# A Nanobody Against a WGR Domain-Containing Protein

The surface covered by this nanobody is a group of beta strands bordered by loops and helices, with a mix of charged and nonpolar side chains. It belongs to a WGR domain-containing protein from Arthrobacter, and the sequence shown may be a single domain of it.

Target sequence: MSITVMYRRDSRGVLHFREAMYDVDSQEFMLTQGKVGNMGTSSASAGVDEAAAEKRFAAFAAKSAELGYAEIAAEEQFWVVAQYALKSAEGTERDRYLEYKARTALASYFSWRGLGSVEESEFAPGKLNIFTLVPDVPRAVKGMLVVLRDANLDFTKLSIGSAPVADTSSWKRRHPLPAKSPFTLD

Starting nanobody: QVQLQESGGGLVQPGSSLRLSCAASGFKGYPLRMHWVRQAPGKGPEWVSIIRLPTGTTNYATSVKGRFSISRDNPSKTLYLQMNSLRPEDSAVYYCARDLSRYSNSNPLEGDDYRGQGTQVTVSS

A model of the two together, with the target as the first chain:
């Protein structure tokens, strides 16, 4: 699966996205657009080989630039972290399954809505941290809560924190609220 | 293709300073942890320093603590190692590496890593 996402902020401050996705296994090329956080409007083309997909990605980039969309550099985005409290100091096989399920649910939900990307995850002592890179923190937190609650993935163990990528001293607890303690990754 | 390129090494006298640079390209996503390691001729690799990018947290091998400083310029994606008060025993090829371990406290020499060709630091009078 190859994905490219581009953004435009309108005059009212609303963030819009355009997304192109290619699945080499199904040979489908998919375009999606809308407001960040909402299920976008999509179209799909079947029977697209890799060479045709490469041309379509180029055309997508050119059209997106013409419409005023651009990539947002990672340094201009935010970390939003799904953190699970774990019973063990190190990840068990159950915790690795939780990681897999949570990552899959987040990736599926954030895609189609321009919410961002699921990045790496890590096990810290007693914690599983799943990092997402997002352009809009409130909308990403809302989506994260929706999808992880609906997936029934140890929701009572979940915390969410955020920080600007450019300012690693600014970690804030986003869930649960009100914040009773600082959000820490260790 | 993920690529790391180290630079800034050289031949210096004891007590000198050097700043090593590591340029990264081809990474998809944003790495969580980056390391400096070094290898002297005929010896195994030695971990030097780590930075955890989401927090800015750093740590150092005891042999370099207080003399070396790791940092990263996030806009340029360049990792640095400032080396002060250099000693002959600091002589080695220095490598930067991306830590691919799933564990934040894992041994930095044991996971899959991407590293470049390295940069030679030689400290002699």
């Amino acid at each position: 699966m190859s994905i490219t996402v581009m953004y435009r902020r309108d005059s009212r401050g609303v963030l819009h996205f355009r997304e192109a996705m290619y699945d080499v296994d199904s040979q489908e090329f998919m375009l999606t657009q809308g407001k960040v956080g909402n299920m976008g409007t999509s179209s799909a083309s079947a029977g697209v080989d890799e060479a045709a997909a490469e041309k379509r990605f180029a055309a997508f980039a050119a059209k997106s630039a013409e419409l005023g969309y651009a990539e947002i550099a990672a340094e201009e985005q935010f970390w939003v972290v799904a953190q699970y409290a774990l019973k063990s100091a190190e990840g068990t096989e159950r915790d690795r399954y939780l990681e897999y399920k949570a990552r899959t649910a987040l990736a599926s939900y954030f895609s189609w809505r321009g919410l961002g990307s699921v990045e790496e995850s890590e096990f810290a002592p007693g914690k599983l941290n799943i990092f997402t890179l997002v352009p809009d923190v409130p909308r990403a937190v809302k989506g994260m809560l929706v999808v992880l609650r609906d997936a029934n993935l140890d929701f009572t163990k979940l915390s969410i924190g955020s920080a600007p990528v450019a300012d690693t001293s600014s970690w804030k607890r986003r869930h649960p609220l009100p914040a009773k303690s600082p959000f820490t990754l260790d | 293709q993920v690529q790391l390129q180290e630079s800034g090494g050289g031949l210096v006298q004891p007590g000198s300073s050097l700043r090593l640079s590591c340029a990264a390209s081809g990474f998809k996503g944003y790495p969580l942890r980056m390391h400096w390691v070094r290898q002297a001729p005929g010896k195994g690799p030695e971990w030097v320093s780590i930075i955890r990018l989401p927090t800015g947290t750093t740590n150092y091998a005891t042999s370099v603590k207080g003399r070396f400083s790791i940092s990263r310029d996030n806009p340029s994606k360049t990792l640095y190692l400032q080396m002060n008060s250099l000693r002959p025993e600091d002589s080695a090829v220095y490598y930067c590496a991306r830590d691919l371990s799933r564990y934040s406290n894992s041994n930095p020499l044991e996971g899959d890593d991407y590293r470049g060709q390295g940069t030679q630091v030689t400290v002699s009078s």

Every structure and outcome here is a computer prediction, and none is measured. Residues are numbered sequentially along each chain, not by an antibody scheme, and belong to the binder unless identified as the target's. Each step mutates the working design, the best variant so far, and is compared with it.

## The three binding loops

Step 1 combines Pro54 to Ala in CDR2 with Arg102 to Lys in CDR3. The starting nanobody has no reliable placement on the target, so neither old residue has assignable partners. The calculation disfavors the pair. Placement remains uncertain, leaving no contacts to explain why.

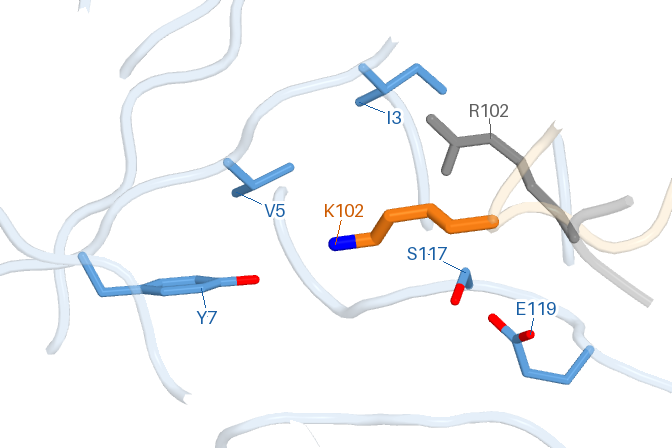
Arg102 (gray) to Lys (orange) near target Ile3, Val5, Tyr7 and Glu119 (blue), with the old binder laid onto the new pose. Each close-up shows one of several predicted models, with close polar atoms joined by dashes; the text counts only contacts that most of the models share.

Step 2 makes Tyr30 to Phe in CDR1, removing a hydroxyl whose partners are unknown. By the model, this variant is less likely to bind, and it too lacks a dependable pose.

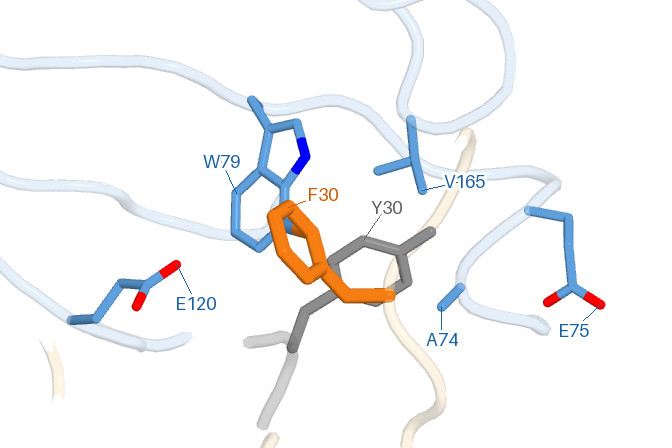
Tyr30 to Phe, with target Ala74, Glu75, Trp79 and Val165.

Step 3 enlarges two CDR2 residues, Pro54 to Phe and Gly56 to Gln. The result is disfavored and cannot be placed with confidence. Replacing rigid proline and flexible glycine may alter the loop's shape, though no contacts support that inference.

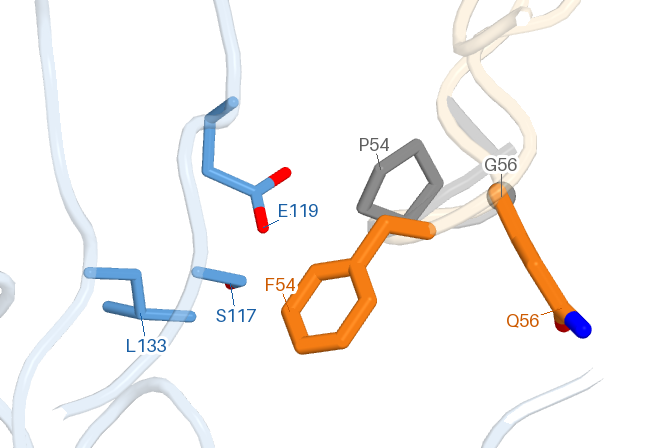
Pro54 to Phe and Gly56 to Gln near target Ser117, Glu119 and Leu133, with the old binder laid onto the new pose.

In step 4, Arg102 to Tyr and Asn105 to Leu make CDR3 less polar. Predicted binding becomes less likely, again without a trustworthy interface to interpret.

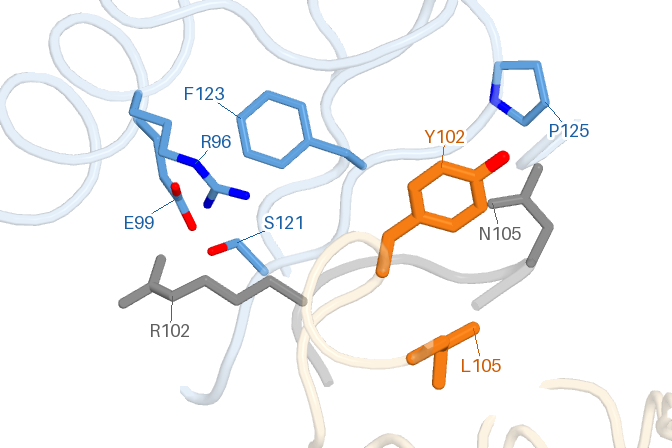
Arg102 to Tyr and Asn105 to Leu, with target Arg96, Glu99, Phe123 and Pro125.

Step 5 takes a hydroxyl from CDR3 through Tyr103 to Phe. The calculation disfavors it and leaves the pose unresolved. The starting sequence remains the working design.

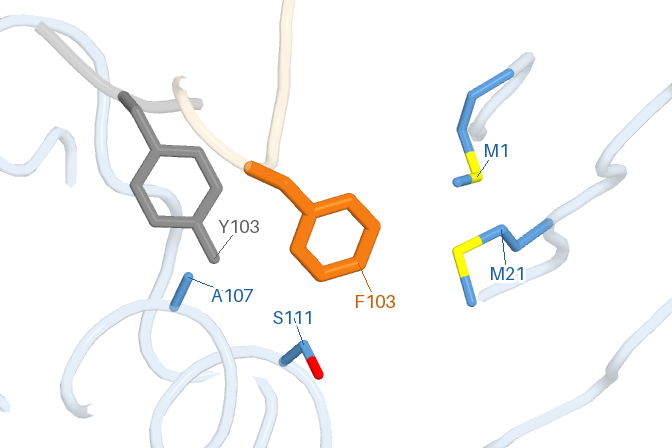
Tyr103 to Phe near target Met1, Met21, Ala107 and Ser111, with the old binder laid onto the new pose.

## CDR3 and its neighboring loops

Step 6 makes Ser104 to Tyr in CDR3, replacing a small polar residue with no assignable partners. The calculation favors the mutation, which is carried forward. A defined pose now appears: Tyr104 forms a backbone-to-backbone hydrogen bond with target Phe123, rests against target Ala124 and Pro125, and hydrogen-bonds to target Asp186. The broad ring probably steadies the loop alongside the target strand in a way serine cannot.

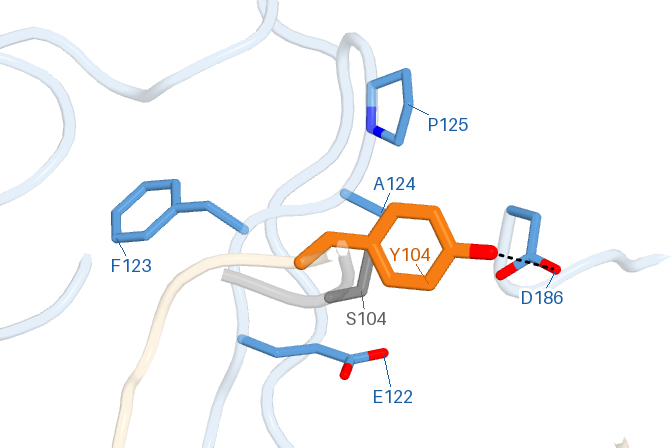
Ser104 to Tyr, with target Phe123, Ala124, Pro125 and Asp186.

Step 7 pairs Leu53 to Ile in CDR2 with Arg102 to Lys. Leu53 only grazes target Thr168. Arg102 forms a salt bridge with target Glu99 and a backbone bond with target Phe123, but lies near the positive target Arg96. The model finds this variant more likely to bind, and both mutations stay.

Ile53 still grazes the same threonine, while Lys102 keeps the bridge and backbone bond without the close like charge. Elsewhere, Tyr30 gains a hydrogen bond to target Glu75, and Arg52 meets target Leu185. Reduced repulsion may help, but lysine is never tested alone, and it was part of a disfavored pair in step 1, before Tyr104 was present.

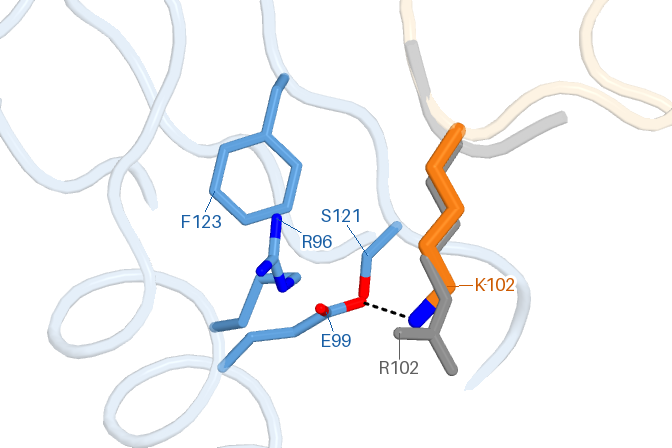
Arg102 to Lys, with target Arg96, Glu99 and Phe123.

Step 8 introduces Thr55 to Leu in CDR2 and Lys102 to Tyr. Thr55 lies against target Leu185, and Lys102 bridges to target Glu99 on a helix. The pair is strongly disfavored, and the pose becomes uncertain. Losing the salt bridge is a plausible cause, although the bulkier residue at 55 may contribute.

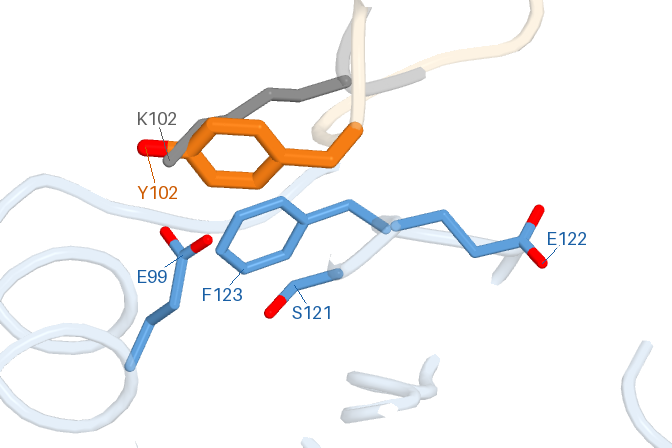
Lys102 to Tyr near target Glu99 and Phe123, with the variant laid onto the earlier pose.

## CDR1 and the adjoining interface

Step 9 makes Gly29 to Phe, at a position that just brushes target Glu119. By the model, binding is far less likely, and no reliable placement remains. There may be too little room for a ring, or the loop may need glycine's backbone freedom.

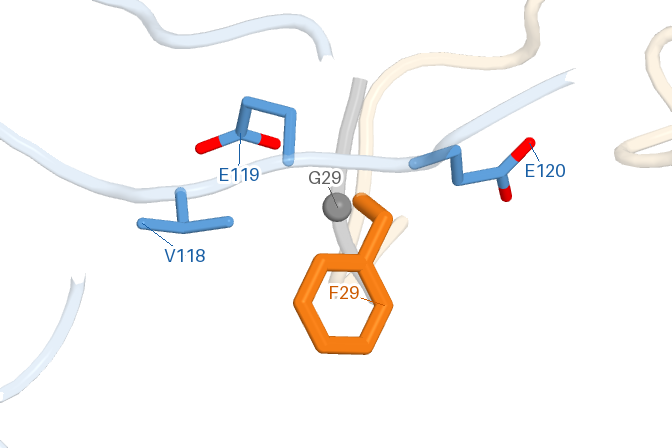
Gly29 to Phe near target Val118, Glu119 and Glu120, with the variant laid onto the earlier pose.

Step 10 combines Tyr30 to Lys with Tyr103 to Glu. Tyr30 sits against target Ala74, Trp79 and Val165, with hydrogen bonds to target Glu75 and, through the backbone, Glu119. Tyr103 contacts target Phe123 and hydrogen-bonds to target Arg96. The calculation strongly disfavors the variant and cannot settle its position. Although each new charge has an opposite charge nearby, that probably fails to repay the lost nonpolar packing.

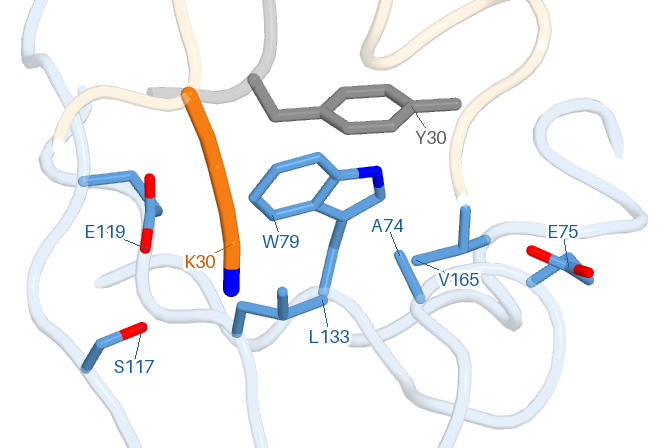
Tyr30 to Lys, with target Ala74, Glu75, Trp79 and Val165.

Step 11 combines Tyr30 to Ile with Thr57 to Lys in CDR2. Tyr30 has the contacts just described, while Thr57 has no steady partner. This variant is strongly favored and becomes the working design.

Ile30 keeps the packing against target Ala74, Trp79 and Val165 without either hydrogen bond. Lys57 forms a salt bridge with target Asp186, as Arg52 gives up its own bridge there and its contact with target Leu185. Nonpolar packing seems sufficient at position 30, and lysine may be better placed to meet the aspartate, but the gain cannot be divided between them.

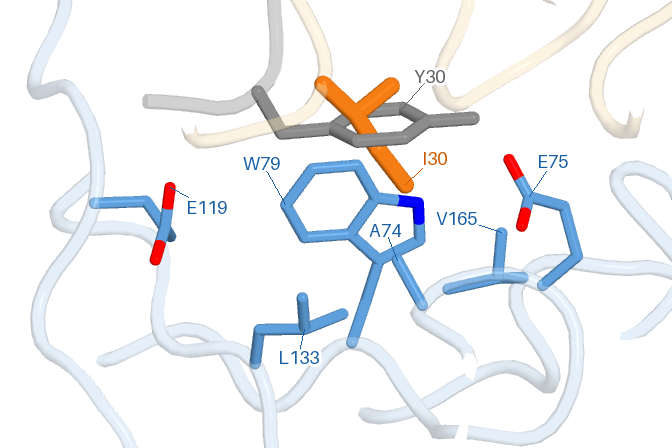
Tyr30 to Ile, with target Ala74, Trp79, Leu133 and Val165.

## CDR3 along the target strand

Step 12 makes two CDR3 mutations, Tyr103 to Ile and Asp113 to Tyr. Tyr103 now leans on target Phe123, and Asp113 has no lasting target contact. The model rates the pair more likely to bind, so both are kept. Ile103 lies against Glu90 in a target loop, while Tyr113 also lacks a steady partner. These contacts do not readily explain the gain.

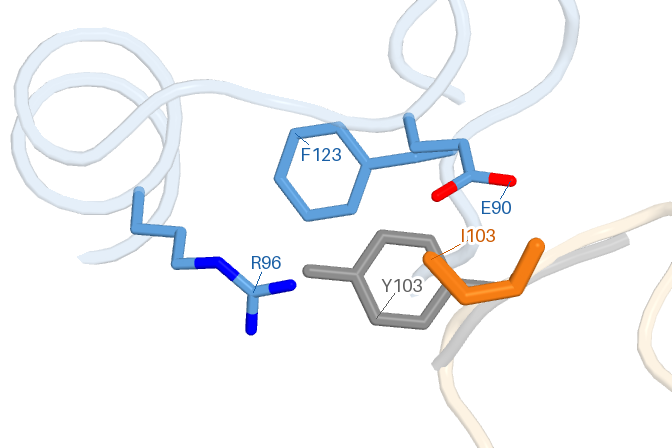
Tyr103 to Ile, with target Glu90, Arg96 and Phe123.

In step 13, Tyr104 to Phe accompanies Asn105 to Gly. Tyr104 touches target Glu122, Ala124 and Asp186 besides making its backbone bond, and Asn105 skims target Pro125. The calculation disfavors the pair.

Phe104 retains all but the contact with target Glu122, Gly105 has no stable partner, and Ile103 leaves target Glu90. New contacts from Ile30 to target Ala74 and from Arg52 to target Glu122 and Leu185 do not compensate. Either the missing hydroxyl or a looser loop could be responsible.

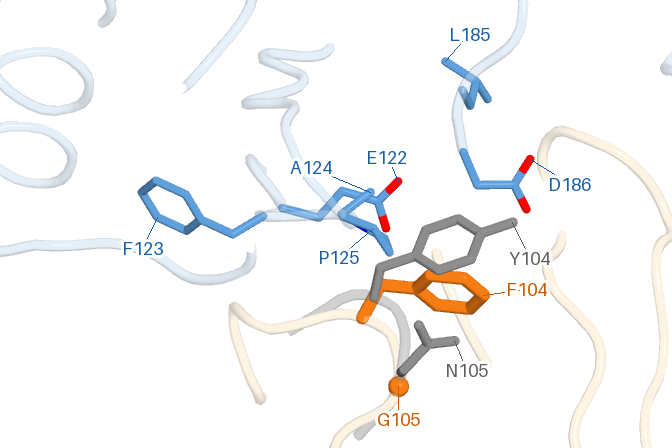
Tyr104 to Phe and Asn105 to Gly, with target Glu122, Phe123, Ala124, Pro125 and Asp186.

## CDR2 and CDR1 around target Phe131

Step 14 makes Pro54 to Ser and Ile103 to Tyr. Pro54 nestles against target Trp79 and Phe131, with a backbone hydrogen bond to target Trp171, and Ile103 touches target Glu90. Predicted binding is much less likely.

Ser54 loses target Trp79 but keeps the other contacts. Tyr103 retains target Glu90 and adds packing with target Phe123 and a hydrogen bond to target Arg96. Since earlier working designs tolerate Tyr103, losing proline's fit against the aromatic rings is the likelier cause, though it is not isolated.

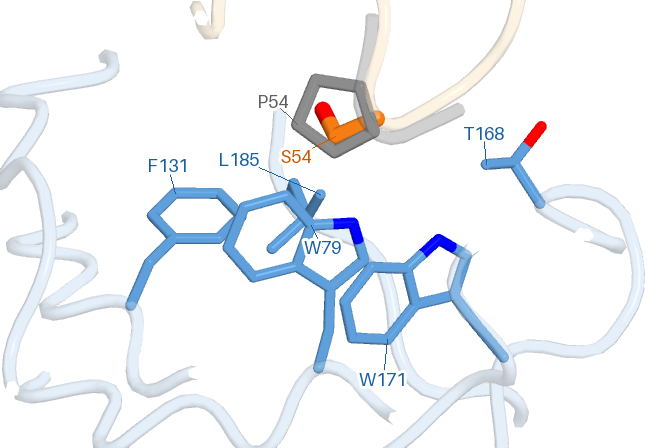
Pro54 to Ser, with target Trp79, Phe131 and Trp171.

Step 15 pairs Pro54 to Leu, at the same aromatic patch, with Lys57 to Thr, at the salt bridge to target Asp186. The calculation strongly disfavors this combination.

Leu54 keeps both aromatic contacts and reaches target Leu185, but its backbone bond shifts to target Thr168, which Thr55 releases. Thr57 hardly reaches target Asp186, Tyr104 loses its packing there, and framework Pro75 leaves target Glu75. Arg52 gains bridges to target Glu122 and Asp186, yet these apparently cannot offset the lost lysine, a rearranged loop, or both.

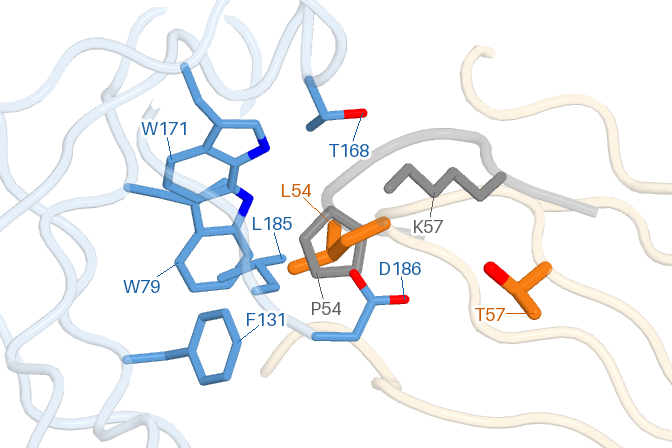
Pro54 to Leu and Lys57 to Thr, with target Trp79, Phe131, Thr168, Leu185 and Asp186.

Step 16 makes Leu32 to Ser in CDR1, where leucine lies across target Glu120, Glu122 and Phe131. By the model, this mutation alone makes binding far less likely, and the defined pose disappears. Serine is probably too small and polar to cover these strands.

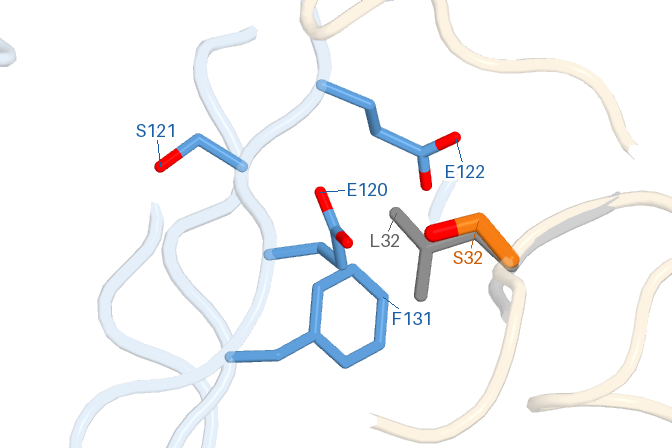
Leu32 to Ser near target Glu120, Glu122 and Phe131, with the variant laid onto the earlier pose.

Step 17 introduces Thr55 to Pro and Gly56 to Ala. Thr55 contacts target Leu185 and makes a backbone hydrogen bond to target Thr168, which Gly56 lightly touches. The variant is strongly disfavored.

Pro55 keeps the packing but not the bond, and Ala56 has no steady contact. Pro54 trades its bond to target Trp171 for packing against that residue and target Thr168, while Leu32 loses target Glu122. Proline lacks a backbone NH and alanine is less flexible than glycine, so either may disturb the loop's hydrogen bonding.

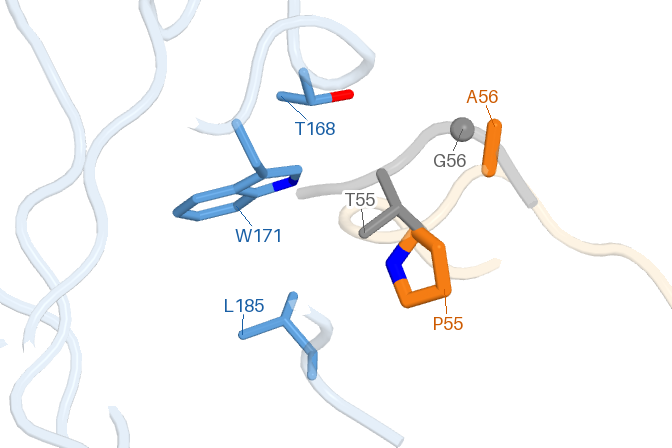
Thr55 to Pro and Gly56 to Ala, with target Thr168, Trp171 and Leu185.

Step 18 combines Leu32 to Lys with Tyr104 to Leu. Both old residues touch target Glu122, with Leu32 also against target Glu120 and Phe131 and Tyr104 bonded to target Phe123. The model finds binding much less likely and offers no dependable pose. Lysine may suit this packing site poorly despite the nearby acids, and leucine may not replace the tyrosine ring.

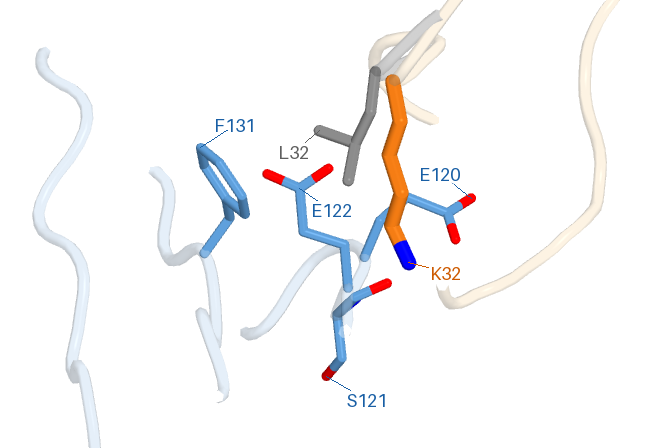
Leu32 to Lys near target Glu120, Glu122 and Phe131, with the variant laid onto the earlier pose.

## The whole interface

The best variant is the working design from step 12, strongly favored over the start and confidently placed by the model. It carries Tyr30 to Ile, Leu53 to Ile, Thr57 to Lys, Arg102 to Lys, Tyr103 to Ile, Ser104 to Tyr and Asp113 to Tyr.

Final nanobody: QVQLQESGGGLVQPGSSLRLSCAASGFKGIPLRMHWVRQAPGKGPEWVSIIRIPTGKTNYATSVKGRFSISRDNPSKTLYLQMNSLRPEDSAVYYCARDLSKIYNSNPLEGDYYRGQGTQVTVSS

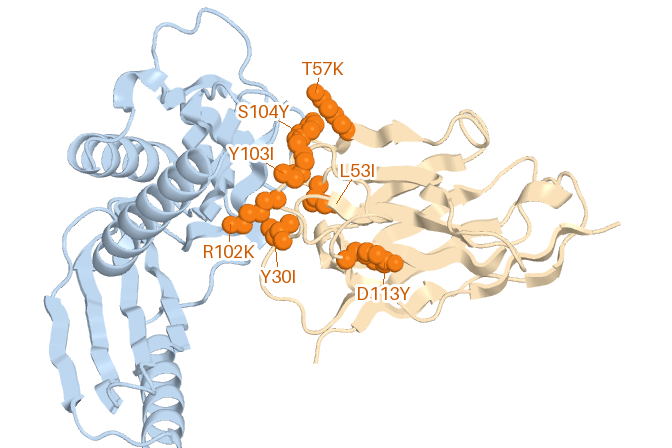
The final complex, with the target pale blue, the binder pale orange and side chains that differ from the start as orange spheres.

The predictions favor nonpolar side chains over the target's strands: Ile30 on target Trp79 and Leu133, Leu32 on target Phe131, and Pro54 against both aromatic rings. They favor tyrosine at 104, the only gain traced to a single mutation. Backbone hydrogen bonds tie Lys102 and Tyr104 to target Phe123, Pro54 to target Trp171, and Thr55 to target Thr168.

Around this packing, the favored design meets acids with positive charges: Arg33 with target Glu122, Lys57 with target Asp186, Arg98 with target Glu120, and Lys102 with target Glu99. The two arginines are untested by mutation.

The calculation argues against a bulky ring at 29 or a small polar residue at 32. With less certainty, because the mutations come in pairs, it disfavors charge at 30 or 32, replacing Pro54, Thr55 or Gly56, and removing the positive charge at 57 or 102.